Side-chain replacements in a minibinder for a DUF4178 domain-containing protein

The target was a DUF4178 domain-containing protein from Bacteroidota.

Target sequence: MNTKHSSKIITKLNRDTKEGTIKWEVNRNKPSSLSGSEVLTDNVYTCKVLDKQFRLFKYQSKFYYDEGVYEWTDNFRLEFVDGWGNSEWAFPDNIAIYDLYETVRFKTSNIESFIDKF

Starting minibinder sequence: MITEEEYLEKKRLLLIHKFHYNRMSQGIKRSRGATEEEREAYLSAVAAGKPLPEEILSEMSEEERESYEFFYNNREELKEIIRQIKEYEAQ

In silico complex, binder last:
Amino acid sequence: MNTKHSSKIITKLNRDTKEGTIKWEVNRNKPSSLSGSEVLTDNVYTCKVLDKQFRLFKYQSKFYYDEGVYEWTDNFRLEFVDGWGNSEWAFPDNIAIYDLYETVRFKTSNIESFIDKF
Amino acid sequence: MITEEEYLEKKRLLLIHKFHYNRMSQGIKRSRGATEEEREAYLSAVAAGKPLPEEILSEMSEEERESYEFFYNNREELKEIIRQIKEYEAQ
Repeated sequence: MNTKHSSKIITKLNRDTKEGTIKWEVNRNKPSSLSGSEVLTDNVYTCKVLDKQFRLFKYQSKFYYDEGVYEWTDNFRLEFVDGWGNSEWAFPDNIAIYDLYETVRFKTSNIESFIDKF
Repeated sequence: MITEEEYLEKKRLLLIHKFHYNRMSQGIKRSRGATEEEREAYLSAVAAGKPLPEEILSEMSEEERESYEFFYNNREELKEIIRQIKEYEAQ
């Protein structure tokens, strides 16, 4: 899958999430695709589109920017998941995944409901 | 000191560098025989200006190699971006 295809899928997922045509489920199950050096930091989101399950989450990993100098930084991953919870394929890192994550987080949070009641 | 608008742009540029770093890191992880410690050592060395060995580069995809080249060649820009962000956030 090339970069243009990946970006189109991510952008469409974001639009459909904003419009409410895709519903994301929330859990805290550590994705099996996280390595020992990667730390899950927030909710894990899943949705099903065209018989494919997507998994979207935020994690932290070390970001080295000089010899022996690093900081823990936020990262975002979108992946296809099989029926066993294993990653079938991970989308290449893309700024659009961050945008999607923020949309999904807002739509699945109590913030929108809270604002509507005030 | 940078402005708030410049700060937000620097934060965006940092994300681009992180994407290339992460793609490069994925390519290193697929190298046979590399432990987690070895992968971190390679990432630290690249950040210091030491190129990846050919045996790792030969196993990378084209996209992963392009990300390595971006990260490697823009190391000084990245350090300046980080310095500017930290200076802004400390005020």

All structures and changes in binding described here came from computation, not from measurement.

The first mutant, Glu40Pro, replaced a glutamate in the binder's second helix that formed a salt bridge with target Lys62 and both packed against and hydrogen-bonded to target Tyr64. It scored about level with the starting design, which was retained. Proline kept only the packing, suggesting that the polar contacts were dispensable.

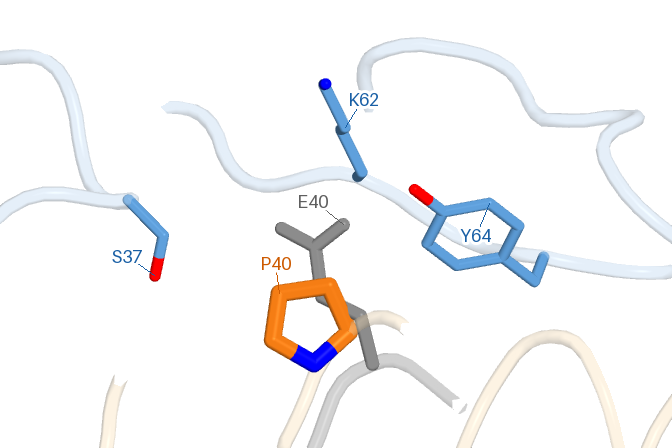
Glu40Pro near target Ser37, Lys62 and Tyr64, with the old side chain gray, the new one orange and target residues blue. These views use one predicted model apiece and draw its polar contacts as dashes; the text follows the consensus of the predictions, so the two can differ.

Tyr21Ile altered a first-helix residue that lay against target Phe63 and Tyr64 and hydrogen-bonded to the backbone of target Lys62 and Tyr64. The result was a predicted loss, and the mutant was dropped. Isoleucine reached only Phe63, probably because a short aliphatic side chain offers neither a broad ring nor a hydrogen-bonding group.

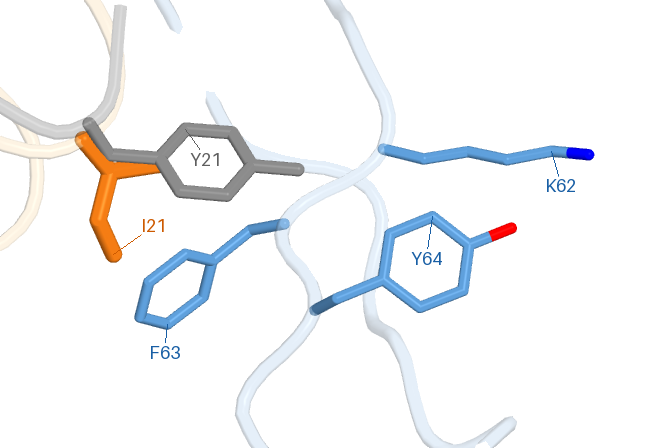
Tyr21Ile with target Lys62, Phe63 and Tyr64.

Glu36Lys + Glu40Gln removed two acids from the second helix, one hydrogen-bonded to target Ser37 and the other paired with target Lys62. Predicted binding was essentially unchanged, and the starting design stood. Lysine rested against target Gly36 and Ser37 and glutamine against target Tyr64, so neither negative charge appeared necessary.

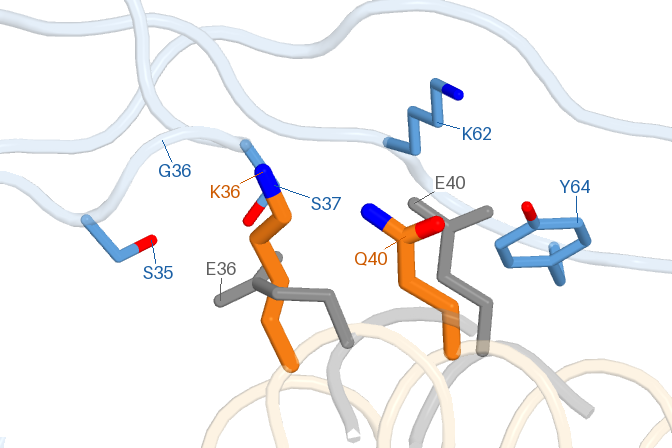
Glu36Lys + Glu40Gln with target Gly36, Ser37, Lys62 and Tyr64.

In Leu15Arg + Ile82Val, the leucine had no steady target contact, while the isoleucine, in the fourth helix, packed against target Tyr65. This mutant was superior by the score and became the best design so far. Valine preserved the packing, arginine made no lasting contact, and binder Tyr21 now also touched target Lys62. The contacts did not clearly explain the gain, and neither replacement could be credited alone.

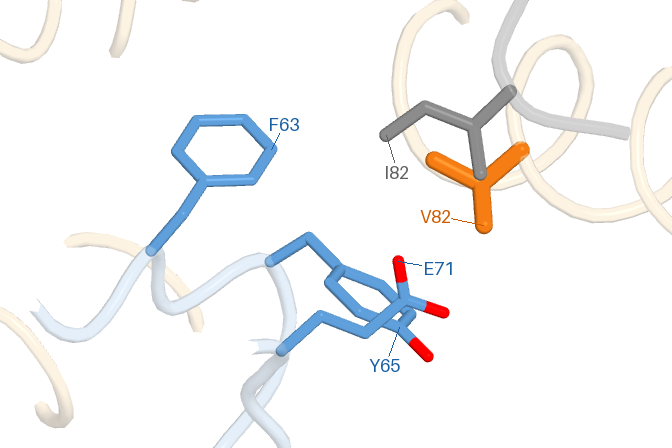
Ile82Val with target Phe63, Tyr65 and Glu71.

Glu36Arg + Leu78Ala changed a glutamate then hydrogen-bonded to target Ser35 and Ser37 and a leucine lying against target Phe63 and Tyr65. The score hardly moved, and the pair was not kept. Arginine packed against target Gly36 and Ser37, while alanine lost touch with the target. A new salt bridge from binder Lys18 to target Glu71 may have helped offset the lost packing.

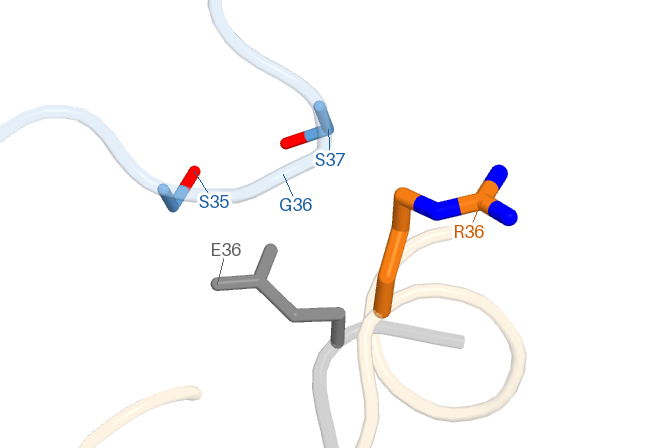
Glu36Arg with target Ser35, Gly36 and Ser37.

Lys79Arg exchanged a fourth-helix residue that touched target Asp66 and formed a salt bridge with it. Neither gain nor loss was predicted, so lysine stayed. Arginine made the same contacts, as might be expected when one long cation succeeds another.

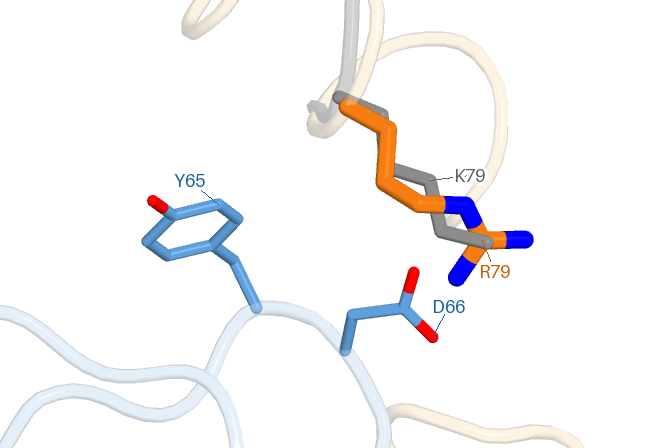
Lys79Arg with target Tyr65 and Asp66.

Lys29Asn + Lys79Arg combined that exchange with replacement of a first-helix lysine that paired with target Glu38 but lay near the like charge of target Arg77. The mutant tied with the best design so far and was set aside. Asparagine made no steady contact, perhaps giving up an attraction and a repulsion together. Arginine kept the salt bridge and added a hydrogen bond to the backbone of target Tyr65, without evident benefit.

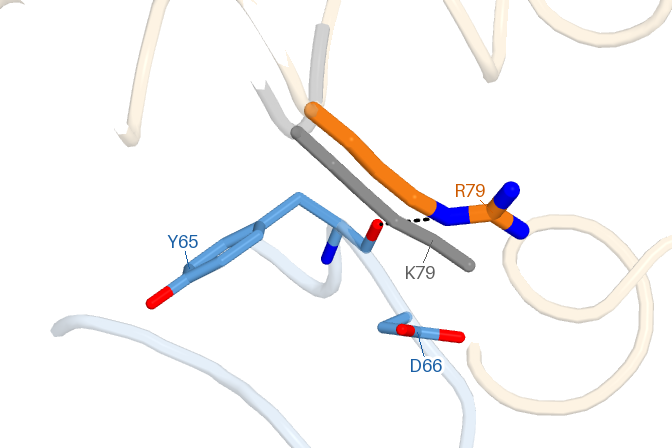
Lys79Arg with target Tyr65 and Asp66.

Phe19Met replaced a first-helix ring that, in the best design so far, packed only against target Asp93. A predicted gain followed, and methionine was carried forward. It touched both Asp93 and Asn94 of the target, while binder Asn22 and Arg23 settled against Asp93 and Arg23 regained a hydrogen bond to its backbone. The flexible side chain probably suited this polar loop better than a rigid ring, letting its neighbors approach.

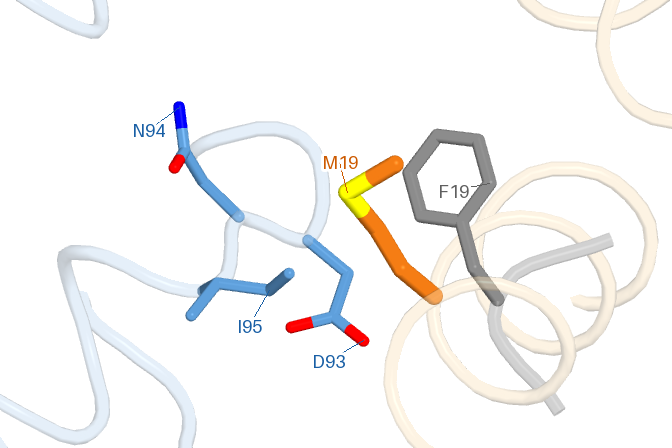
Phe19Met with target Asp93, Asn94 and Ile95.

Glu63Lys + Val82Ala involved a fourth-helix glutamate that only grazed target Asn2 and Thr3, and the valine against target Tyr65. The pair was inferior by the score and was discarded. Lysine merely brushed Thr3, and alanine no longer reached Tyr65. Lost hydrophobic packing was a plausible cause, although the charge reversal could also have contributed.

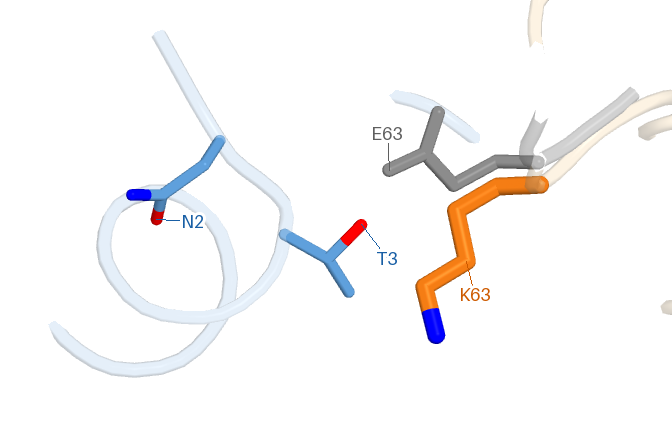
Glu63Lys with target Asn2 and Thr3.

Lys79Arg was then tried in the design carrying Met19, where the lysine still paired with target Asp66. The predicted effect was neutral, and it was not adopted. Arginine kept the salt bridge and also touched target Tyr65, so either cation appeared adequate.

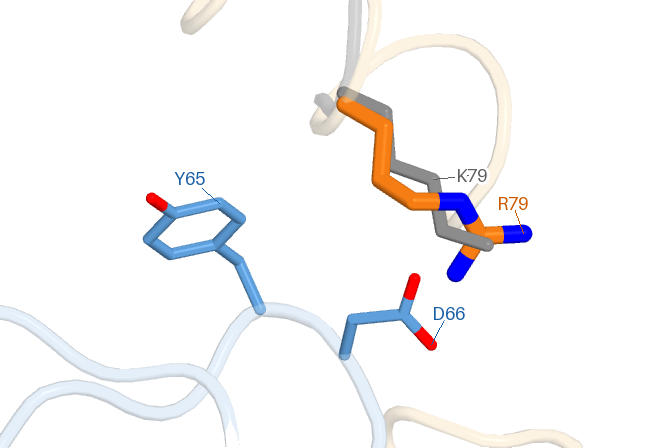
Lys79Arg with target Tyr65 and Asp66.

Arg23Lys + Ala47Trp replaced the arginine bonded to the backbone of target Asp93 and a second-helix alanine nestled against target Tyr64, Tyr65 and Asp66. The predicted loss was large, and both were rejected. Lysine scarcely reached Asp93. Tryptophan added a hydrogen bond to the Tyr64 backbone and contact with target Glu67, but binder Glu40, Phe71 and Leu78 each lost packing against the target's aromatic rings. Its bulk may have wedged the surfaces apart, though the lost arginine bond could share the blame.

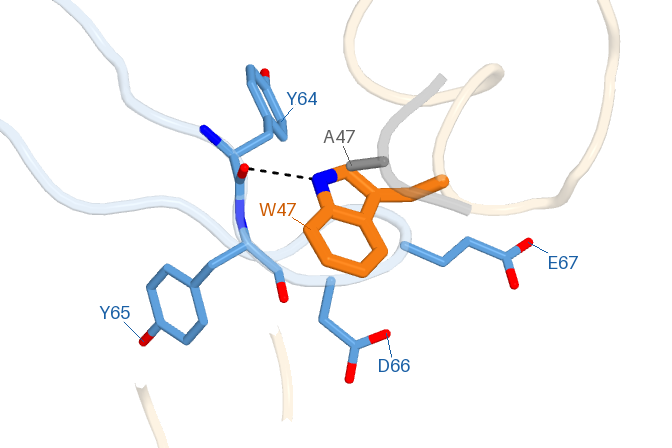
Ala47Trp with target Tyr64, Tyr65, Asp66 and Glu67.

Lys18Leu + Gln26Arg changed two first-helix residues: a lysine that lay against target Phe63 and Thr73 and hydrogen-bonded to the latter, and a glutamine that skimmed target Ala90 to Asp93. The mutant scored on a par with the best design so far, which was retained. Leucine kept both packing contacts, and arginine bonded to the backbone of target Phe91. The hydrocarbon part of Lys18 may therefore have mattered more than its charge.

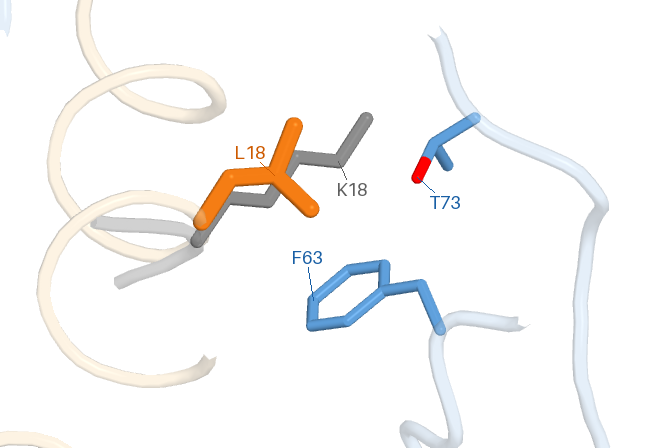
Lys18Leu with target Phe63 and Thr73.

In Leu14Ile + Ala48Val, the first-helix leucine had touched target Phe63 and the second-helix alanine target Glu67. No appreciable change was predicted, and neither was kept. Isoleucine lost its contact, whereas valine reached both Asp66 and Glu67 of the target, so small losses and gains may have cancelled.

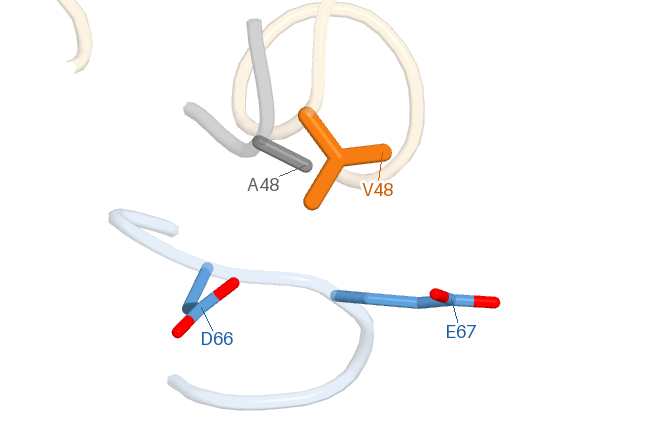
Ala48Val with target Asp66 and Glu67.

Lys18Arg + Ala45Gly altered the lysine against target Phe63 and Thr73, along with a second-helix alanine that had no steady target contact. The mutant proved superior by the score and became the best design so far. Arginine kept the packing and hydrogen-bonded to the backbone of target Asp74 instead of to Thr73, while binder Arg23 gained contact with target Pro92. Glycine remained out of contact. The arginine's longer reach was a plausible explanation, but its effect was not isolated.

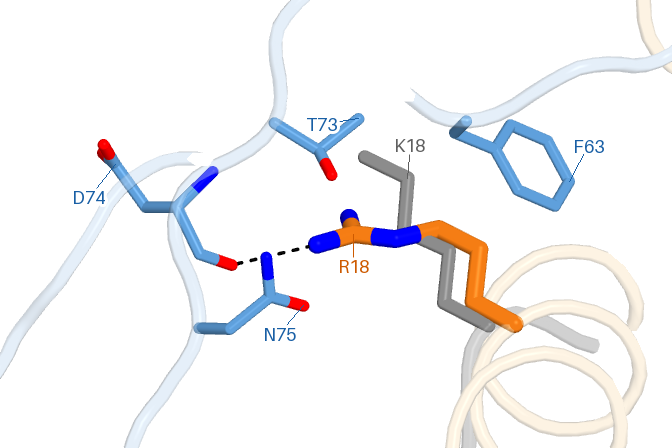
Lys18Arg with target Phe63, Thr73, Asp74 and Asn75.

Tyr21Ile + Lys86Asn replaced the tyrosine bound along target Lys62 to Tyr64 and a fourth-helix lysine that hydrogen-bonded to target Tyr65 and paired with target Glu71. It was far inferior by the score and was abandoned. Isoleucine again touched only target Phe63, and asparagine made just a hydrogen bond to Glu71. Since Tyr21Ile alone had brought a predicted loss, it probably accounted for part of this one, with the missing salt bridge possibly adding to it.

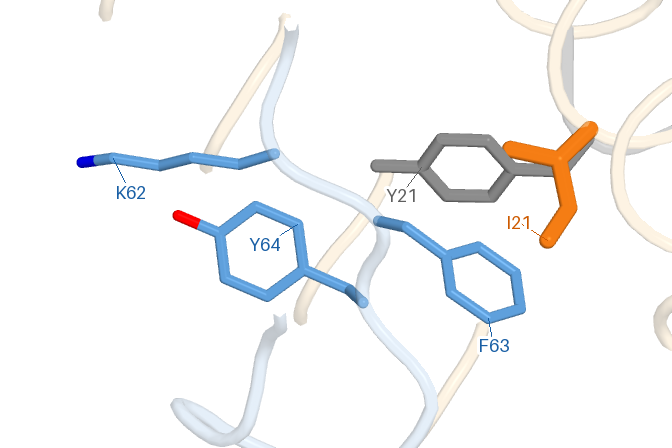
Tyr21Ile with target Lys62, Phe63 and Tyr64.

Tyr21Arg + Glu40Phe changed two residues that both engaged target Lys62 and Tyr64. A large predicted loss resulted, leaving the best design so far in place. Arginine kept the Lys62 backbone bond and packing against target Phe63 but lost both contacts with Tyr64, which phenylalanine still touched. Other replacements of Glu40 had been tolerated, so losing the tyrosine was the likelier cause, although phenylalanine was not tested alone.

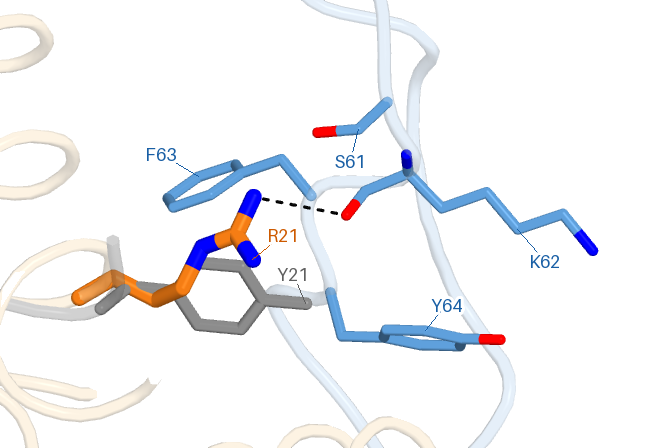
Tyr21Arg with target Lys62, Phe63 and Tyr64.

Asn22Thr + Glu40Leu replaced a first-helix asparagine hydrogen-bonded to target Asn75 and Asp93, and the glutamate paired with target Lys62. Predicted binding stayed about the same, and the mutant was not taken forward. Threonine kept the Asn75 bond and packing against Asp93, while leucine lay against target Ser37 and Tyr64. The remaining contacts apparently sufficed.

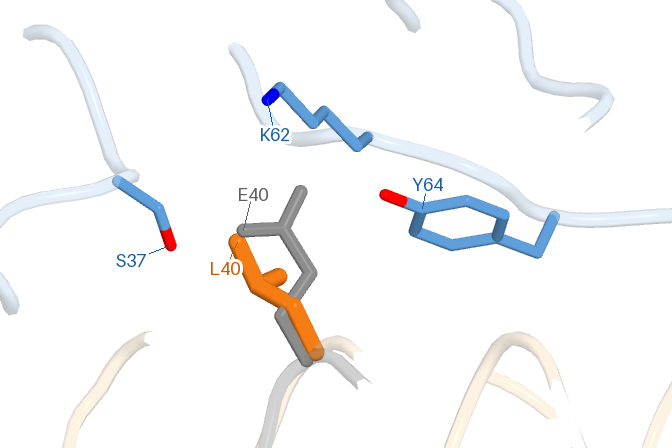
Glu40Leu with target Ser37, Lys62 and Tyr64.

Glu40Leu + Leu43Phe changed the same glutamate and a second-helix leucine that only brushed target Tyr64. The score was comparable, so neither was adopted. The new leucine touched only target Ser37, and phenylalanine took up packing against Tyr64, seemingly trading one contact for another.

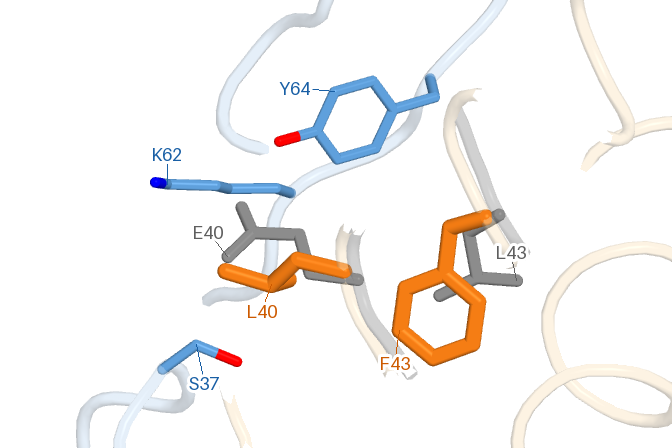
Glu40Leu + Leu43Phe with target Ser37, Lys62 and Tyr64.

The best design overall carried Leu15Arg + Lys18Arg + Phe19Met + Ala45Gly + Ile82Val. It was far superior to the starting design by the score, and its interface was predicted with confidence.

Final minibinder sequence: MITEEEYLEKKRLLRIHRMHYNRMSQGIKRSRGATEEEREAYLSGVAAGKPLPEEILSEMSEEERESYEFFYNNREELKEIVRQIKEYEAQ

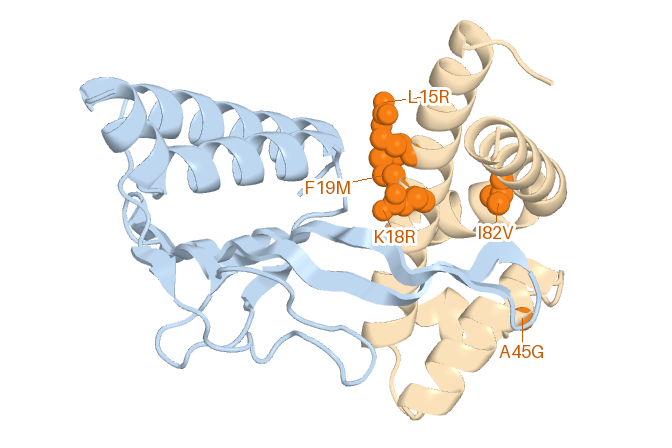
The final complex, with the target pale blue, the binder pale orange and side chains that differ from the start shown as orange spheres.

The predictions favored a binder that fitted closely around target Phe63, Tyr64 and Tyr65. Binder position 21 was best served by tyrosine, which combined ring packing with hydrogen bonds to the target backbone, and every mutant lacking it showed a predicted loss. The preferred designs also had a small residue at binder position 47 and valine at 82, enough to reach target Tyr65. At binder position 18, a side chain able to cover target Phe63 and Thr73 sufficed, with arginine appearing in the best design. Beside target Asp93, the predictions favored flexible methionine over phenylalanine at binder position 19, with arginine at 23 bonding to the backbone.

Binder positions 36 and 40 accepted varied chemistry, and either lysine or arginine at 79 suited target Asp66. The changes to avoid were chiefly replacement of binder Tyr21 and, less certainly because they occurred only in pairs, bulk at 47, shortening at 23, 82 or 86, and charge reversal at 63.